User: The target is probable ribosomal RNA small subunit methyltransferase A from Pyrobaculum aerophilum.

Target sequence: MKRRRLAQHFLRDPSVAEYIAGLVPSGLDVIEVGPGAGALTIPLAKRSKTVYAIEIDKALAERLRGIAPPNVVIIVGDALEVEWPRADFFVSNVPYSITSPLLFKLIRHRLPAVLTIQREVAERLVARPGSEDYGRLTVAVQCFYDVEILRVLPPYVFDPPPKVYSAVVRLMPKAPCVDNFDEFEKFSAWLFSARRKTLRRLKLADSTKRVYQLTLEELVELFKRHKA

Starting minibinder: MSPKERKKLRFAIEQFLFDLRILSYQLEQVVKNGGKASPDERRRIRYYFKWLVKSAKAVERFF

Backbone model:
């Protein structure tokens, strides 16, 4: 098992925390991943029925327990490994090292979500066919979610400030483009490993269109033919 | 102006107002503390000013 050192950037600005918490409808059961010092946890708890705060760092979890309102339930564990409680909404200042696997787990739960992620990753999530940012992560998320970048965050709203910009993104579930995420993800991963090759060269269709130029609808059609 | 350009302008305006709120919060804390700011607070405020200028220019480019 490979252990990573986490370079954590904790949200410090109360006005940003209040903004993010305000994006979550009131009265819901909410999962928060990576609450850290609780800057977002506290305003979330004021609006929510329950906040399930999943924190991998035992010392941070213990400190949060000392200040958290009664409706915060602290779960010590790795958010990628633990079973998530039943909830209505997901919120996270996502540690940069786990963004992709966390997104895939979120897809399997189909929760509406507000995330803070690297701006570069956010741009991939909203990317259009043919653009440089369009890829495997784009199609995986857009198959199940409408994605919107709401705000770009200046680094100094975090302590320590990260070296890159962050963005607040909203993910709202939609009718999925396919029935089976795992099969579609395997197909998409394989296809996008050759993202610059034409469909003709890959012997998938008589077309000079390259993989990264395919719309989600075109990808689904290829997936259905490949599966058949 | 196209519907796509109007969406971009709205995003730029909302980002500018959001960035102004961040700076305003920090300035209000300085006022509440008798006009005193730590070295860290001064550094962050200077950065928020620079950040706000960028978002203001993004709005200005539409005019």
């Amino acid at each position: 098992m490979k252990r990573r050192r986490l370079a954590q950037h904790f949200l410090r600005d109360p006005s940003v925390a209040e903004y993010i918490a305000g994006l979550v409808p009131s009265g819901l059961d909410v999962i928060e991943v990576g609450p850290g010092a609780g800057a977002l946890t506290i305003p979330l708890a004021k609006r929510s029925k329950t906040v399930y705060a999943i924190e991998i760092d035992k010392a941070l979890a213990e400190r949060l327990r000392g200040i958290a309102p009664p409706n915060v339930v602290i779960i010590v564990g790795d958010a990628l490994e633990v079973e998530w409680p039943r909830a209505d909404f997901f919120v996270s200042n996502v540690p940069y090292s786990i963004t992709s696997p966390l997104l895939f787990k979120l897809i399997r739960h189909r929760l509406p979500a507000v995330l803070t992620i690297q701006r570069e990753v956010a741009e991939r999530l909203v990317a259009r066919p043919g653009s440089e940012d369009y890829g495997r992560l784009t199609v995986a998320v857009q198959c199940f979610y409408d994605v919107e970048i709401l705000r770009v965050l200046p680094p100094y709203v975090f302590d320590p400030p990260p070296k890159v910009y962050s963005a607040v993104v909203r993910l709202m579930p939609k009718a999925p483009c396919v029935d089976n995420f795992d099969e579609f993800e395997k197909f998409s991963a394989w296809l996008f490993s050759a993202r610059r090759k034409t469909l003709r060269r890959l012997k998938l269709a008589d077309s000079t269109k390259r993989v990264y130029q395919l719309t989600l609808e075109e990808l689904v059609e290829l997936f259905k033919r490949h599966k058949a | 102006m196209s519907p796509k350009e109007r969406k971009k302008l709205r995003f730029a305006i909302e980002q500018f107002l959001f960035d102004l709120r961040i700076l305003s919060y920090q300035l209000e804390q300085v006022v509440k503390n008798g006009g005193k700011a730590s070295p860290d607070e001064r550094r962050r405020i200077r950065y928020y000013f620079k950040w706000l200028v960028k978002s203001a220019k993004a709005v200005e480019r539409f005019f």

Model: Every structure and binding outcome here is predicted, not measured.

User: How does the candidate with F11N, F18I, Y25I and D40E rank against the starting baseline?

Model: Far below it in predicted binding. In the baseline, the binder's Phe11 rests on target Ile149 and Leu150, Phe18 on Val16, Tyr19, Arg151 and Leu153, and Tyr25 on Pro14 and Ser15. The candidate has no reliable pose, plausibly because helix 1 loses three aromatic rings.

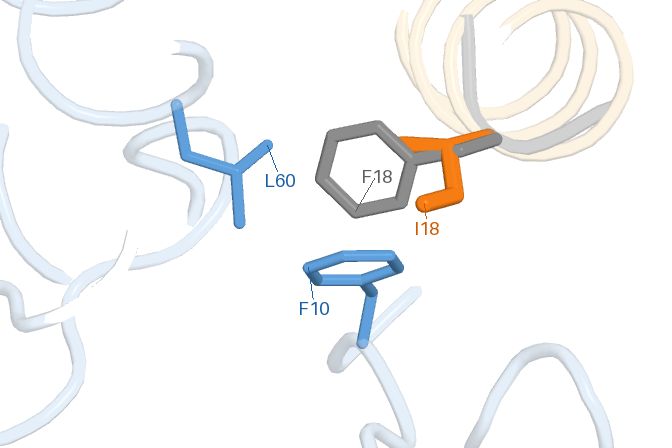
F18I with target Phe10 and Leu60, the old binder overlaid on the new pose (old side chain gray, new orange, target blue). Dashes in these pictures mark polar contacts in a single prediction; a bond that most other predictions lack is treated as absent in the text.

User: Does E14A, R44L and Y47G make a better binder?

Model: No, a far poorer one is predicted, with no dependable placement. The binder gives up Glu14's salt bridge to target Arg151 and Tyr47's packing against target Pro154, Pro155 and Tyr156, though neither loss is isolated.

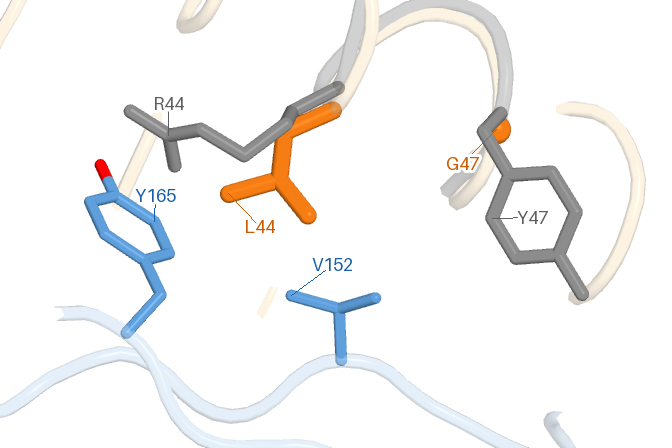
R44L and Y47G with target Val152 and Tyr165, the old binder overlaid on the new pose.

User: Should I prioritize K8E, Q26R, K32E and Y47D?

Model: No, predicted binding falls sharply and the pose is uncertain. Neither binder lysine has a steady partner, so the likelier causes are replacing Gln26, which hydrogen-bonds to target Asp13, and putting a charge where Tyr47 meets the target's prolines.

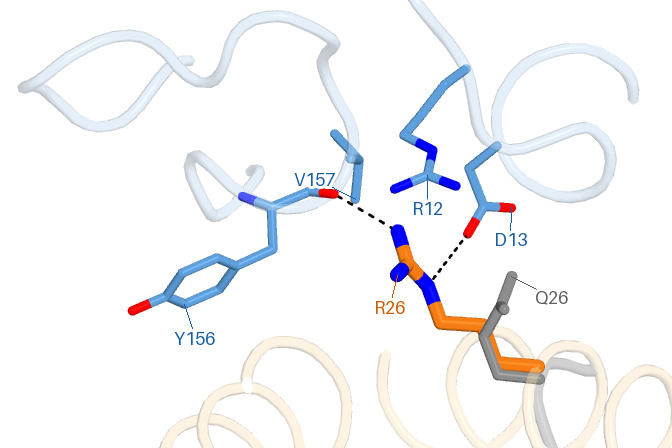
Q26R with target Arg12, Asp13, Tyr156 and Val157.

User: Where does L9F, D40E and Y48W rank?

Model: Far below the baseline, as modelled. Binder position 9 stays out of contact, and Glu40 keeps the salt bridge to target Arg12. Trp48 bonds to target Asp13 but drops Tyr48's contacts with Tyr156, while binder Ile22 leaves target Val16 and Pro154. The larger ring may unsettle its neighbours.

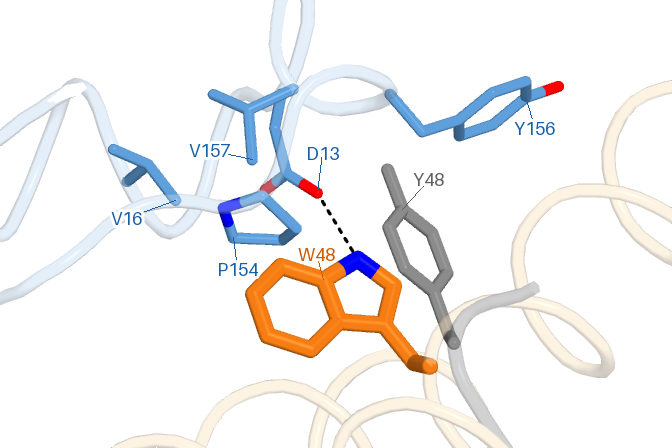
Y48W with target Asp13, Pro154, Tyr156 and Val157.

User: Is E14D, Q15Y, R21L and D40Q an improvement?

Model: No, it is expected to bind far worse, and cannot be placed confidently. The substitutions alter the binder's partners for target Arg151 and Arg12, and remove Gln15, which hydrogen-bonds to the backbone of target Val152.

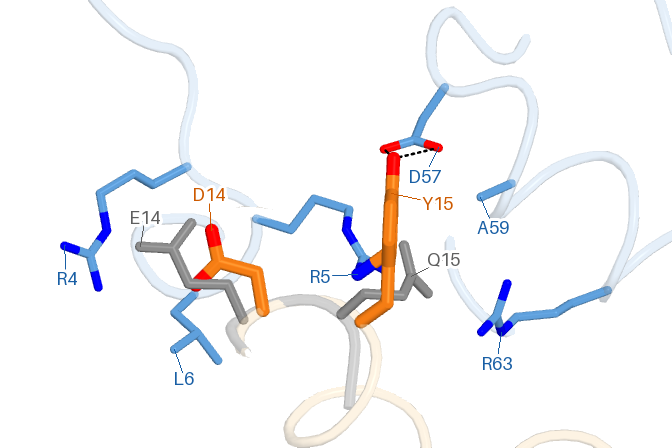
Q15Y and E14D with target Arg4, Arg5 and Asp57, the old binder overlaid on the new pose.

User: Is D40W, W51M and K54W worth making?

Model: No, computed binding drops steeply. The binder loses Asp40's charge and the Trp51 ring that covers target Val152, Leu153, Pro154 and Tyr165. Without a trustworthy pose, the cause stays unclear.

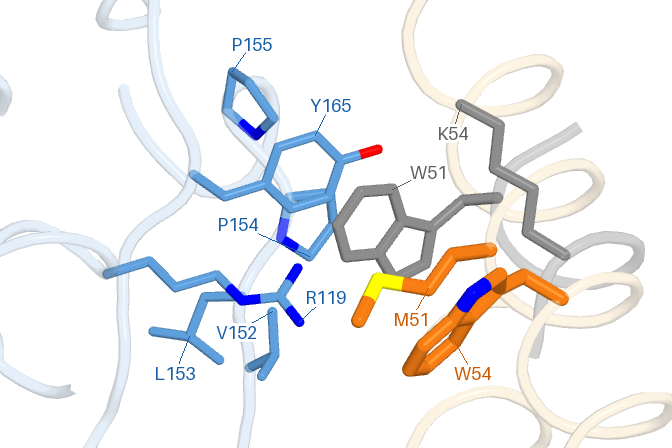
W51M and K54W with target Val152, Pro154 and Tyr165.

User: How does L17A, R21S, R43E and W51E compare?

Model: It is predicted far below the baseline, with no settled pose. Of the binder residues replaced, only Trp51 has substantial target contact, but the others could matter to the fold.

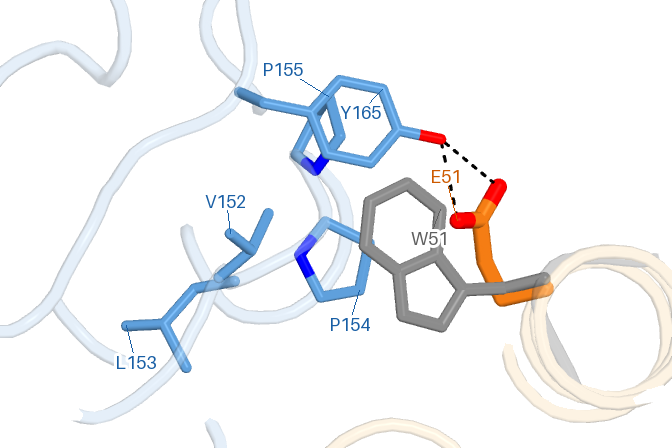
W51E with target Val152, Leu153, Pro154 and Tyr165.

User: Does D19F, Y25S, D40Q and W51S bind better?

Model: No, much worse by prediction, and its placement is unresolved. Binder Asp19 only grazes the target, but two packing rings shrink to serine and the salt bridge to target Arg12 loses its acid, which together may remove too much.

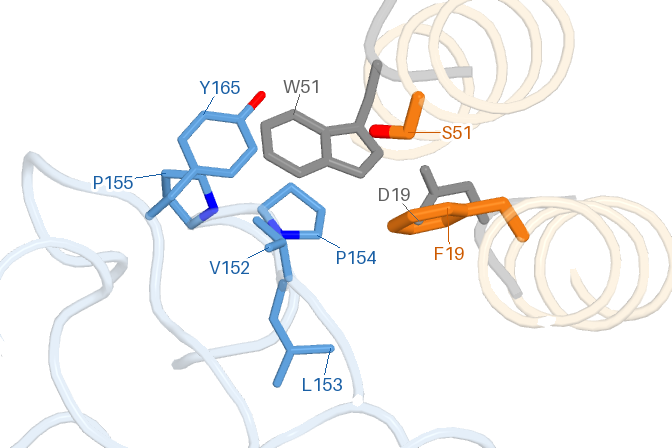
W51S and D19F with target Val152, Pro154 and Tyr165.

User: Should F11M, Q26N, R44Y and Y47F get priority?

Model: No, modelled binding falls. The binder's Asn26, Tyr44 and Phe47 keep their predecessors' partners. However, Met11 merely brushes target Ile149, where Phe11 packs, and binder Asp40 loses its bridge to target Arg12. Either could contribute.

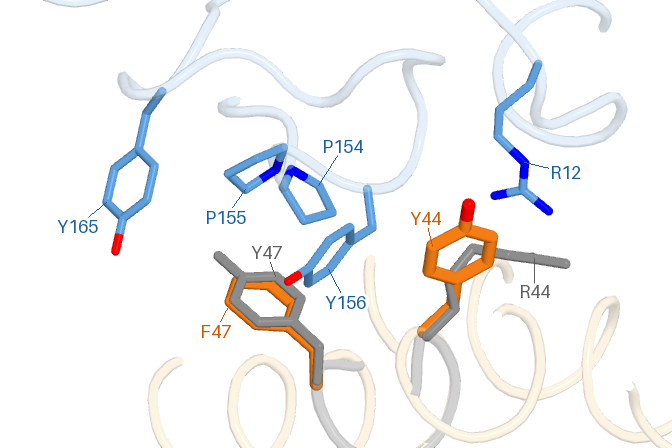
Y47F and R44Y with target Arg12, Pro154 and Tyr156.

User: How should I rank R43E, R44Y, Y47G and W51E?

Model: About level in predicted binding, so the baseline stays. Binder Tyr44 removes a positive charge beside target Arg12 and bonds to Asp13. Gly47's backbone bonds to target Tyr156, and Glu51 to target Tyr165. These gains may offset the lost ring packing and two hydrogen bonds lost from binder Gln26 and Tyr48.

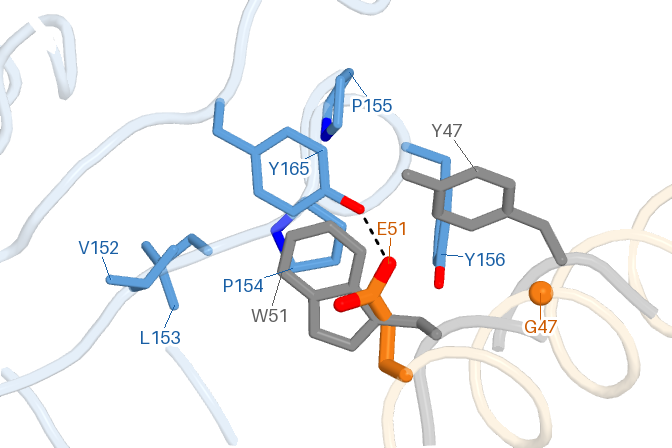
W51E and Y47G with target Pro154, Tyr156 and Tyr165.

User: Is E14A, Q26H, R46K and W51D a better binder?

Model: Yes, it is predicted to be better, and becomes the baseline. Binder Asp51 trades tryptophan's broad packing for a hydrogen bond to target Tyr165, whose hydroxyl suits a carboxylate. His26 keeps the bond to target Asp13, Ala14 gives up the bridge to target Arg151, and Lys46 has no steady partner. No single substitution can take the credit.

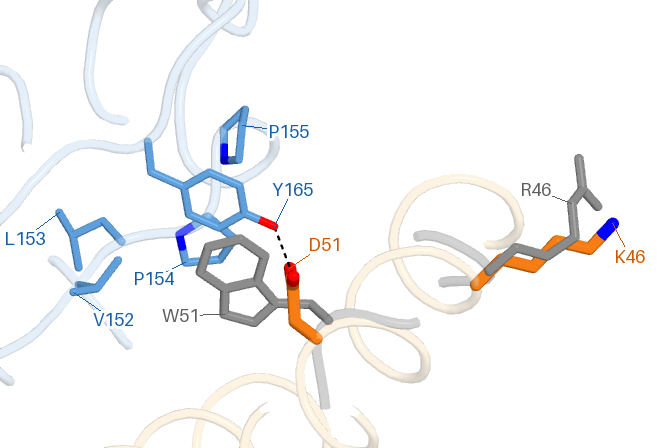
W51D and R46K with target Val152, Pro154 and Tyr165.

User: Should I put F18V, Y48W and D51I forward?

Model: No, expected binding falls a long way, and no convincing pose emerges. Valine probably cannot span target Tyr19, Arg151 and Leu153 as binder Phe18 does, and isoleucine's side chain cannot hydrogen-bond to target Tyr165.

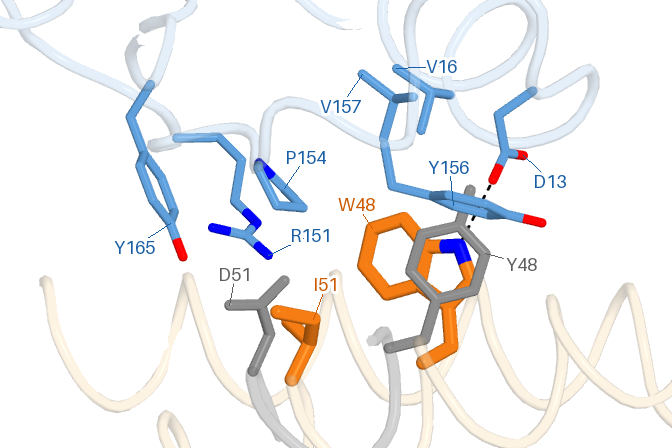
Y48W and D51I with target Asp13, Tyr156 and Tyr165.

User: Where does F11V, R21Y and Y47M stand?

Model: Far below the baseline in the predictions. Binder Tyr21 keeps the bond to target Ser15's backbone but loses Arg21's contact with target Tyr19, while Met47 still meets target Tyr156. Val11 loses hold of target Ile149 and Leu150, suggesting it is too short.

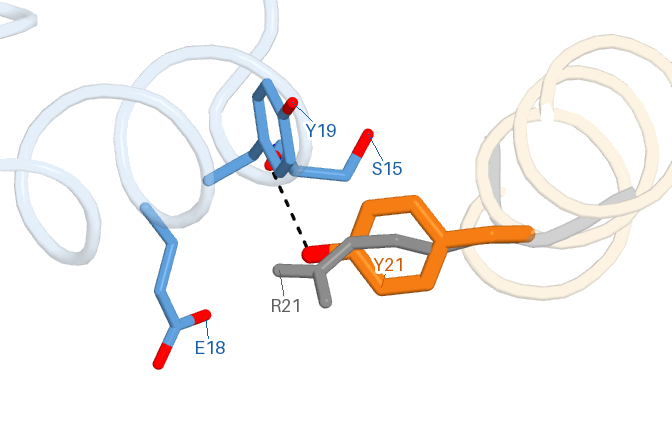
R21Y with target Ser15, Glu18 and Tyr19.

User: Does K4W, F18W and R21L improve binding?

Model: No, it is computed to be far poorer, with an unreliable pose. Binder Lys4 has no steady partner, but Phe18 and Arg21 both lie against target Tyr19. Tryptophan may fit badly there, and leucine cannot replace arginine's hydrogen bond to target Ser15.

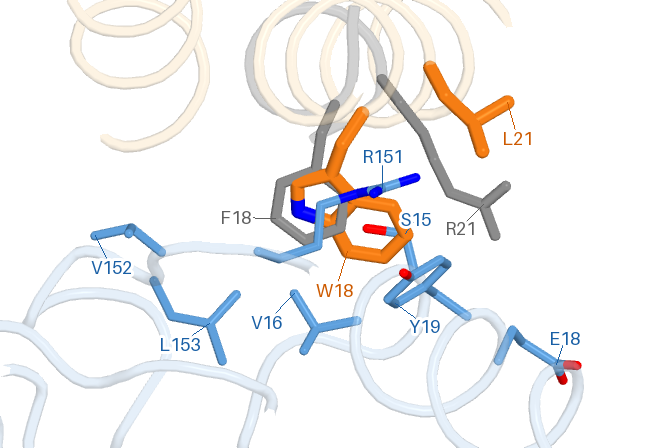
F18W and R21L with target Ser15, Tyr19, Arg151 and Leu153.

User: Does A14S, Y47D and D51W deserve priority?

Model: No, predicted binding declines. Binder Ser14 gains a hydrogen bond to target Arg151, and Asp47 still touches target Tyr156. Trp51 regains its packing but forfeits the bond to target Tyr165. That may contribute, as may binder Asp40 and Arg44 losing their bridge and packing with target Arg12.

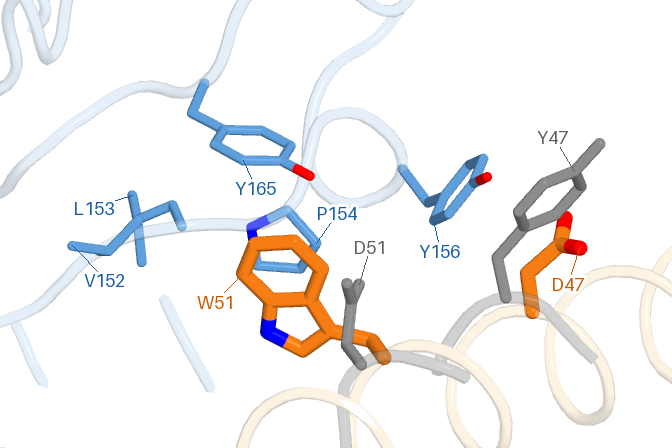
D51W and Y47D with target Pro154, Tyr156 and Tyr165.

User: How does I22M, Y47G and Y48W rank?

Model: Above the baseline in predicted binding, and it is carried forward. Binder Met22 lies on target Ser15 and Val16, where Ile22 meets Val16 and Pro154. Gly47 swaps ring packing for a backbone bond to target Tyr156, and Trp48 adds target Val16 to Tyr48's partners. Since Y48W also appears in two losing candidates, the large ring may depend on accommodating neighbours.

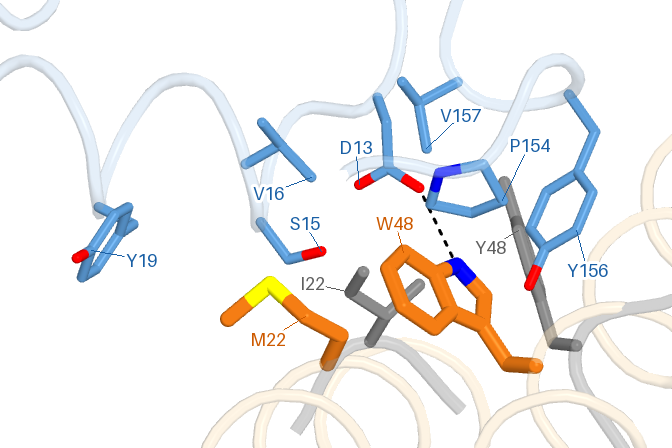
Y48W and I22M with target Ser15, Val16, Pro154 and Tyr156.

User: Is D40E, R43E and R44L the better binder?

Model: Yes, by prediction, and it becomes the baseline. Binder Glu40 keeps the salt bridge to target Arg12, and Glu43 adds another where Arg43 has no steady contact. Leu44 removes a like charge and nestles against target Arg12, Asp13 and Tyr156. Better charge matching is the likely reason, although each substitution also appears in a losing combination.

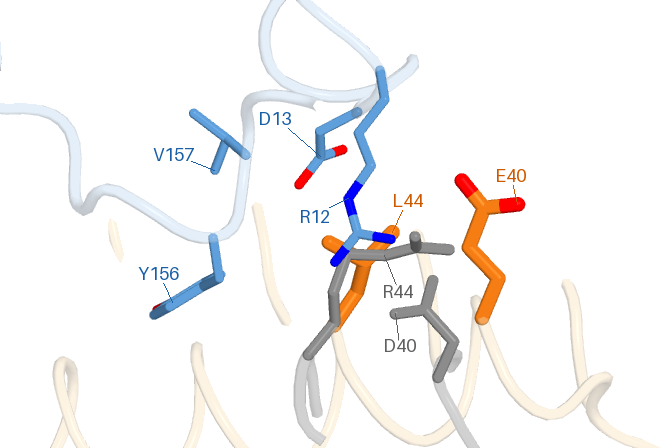
R44L and D40E with target Arg12, Asp13 and Tyr156.

User: Which design is best overall, and what does this target want?

Model: The current baseline, predicted to bind far better than the start, with a confident interface. It carries E14A, I22M, Q26H, D40E, R43E, R44L, R46K, Y47G, Y48W and W51D.

Final sequence: MSPKERKKLRFAIAQFLFDLRMLSYHLEQVVKNGGKASPEERELIKGWFKDLVKSAKAVERFF

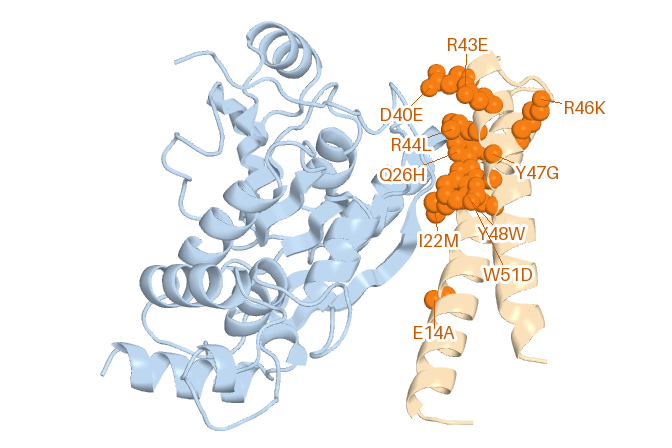
The final complex, target pale blue and binder pale orange, with side chains that differ from the start as orange spheres.

On binder helix 1, the predictions favor phenylalanine at 11 against target Ile149 and at 18 against Tyr19, Arg151 and Leu153, with Gln15 bonding to the target's Val152 backbone. Binder Met22, Tyr25 and His26 supply packing and hydrogen bonds along target Asp13 to Val16.

On helix 2, they favor acids at 40 and 43 and an uncharged residue at 44 around target Arg12. They also favor tryptophan at 48 against target Val16, Pro154, Tyr156 and Val157 when binder Gly47 and Met22 accompany it, and a small acid at 51 for target Tyr165.

They argue against replacing binder Phe11 or Phe18, putting aspartate at 47, or stripping several packing rings without new contacts in return. Because the substitutions come in groups, these preferences are inferences that may depend on their neighbours.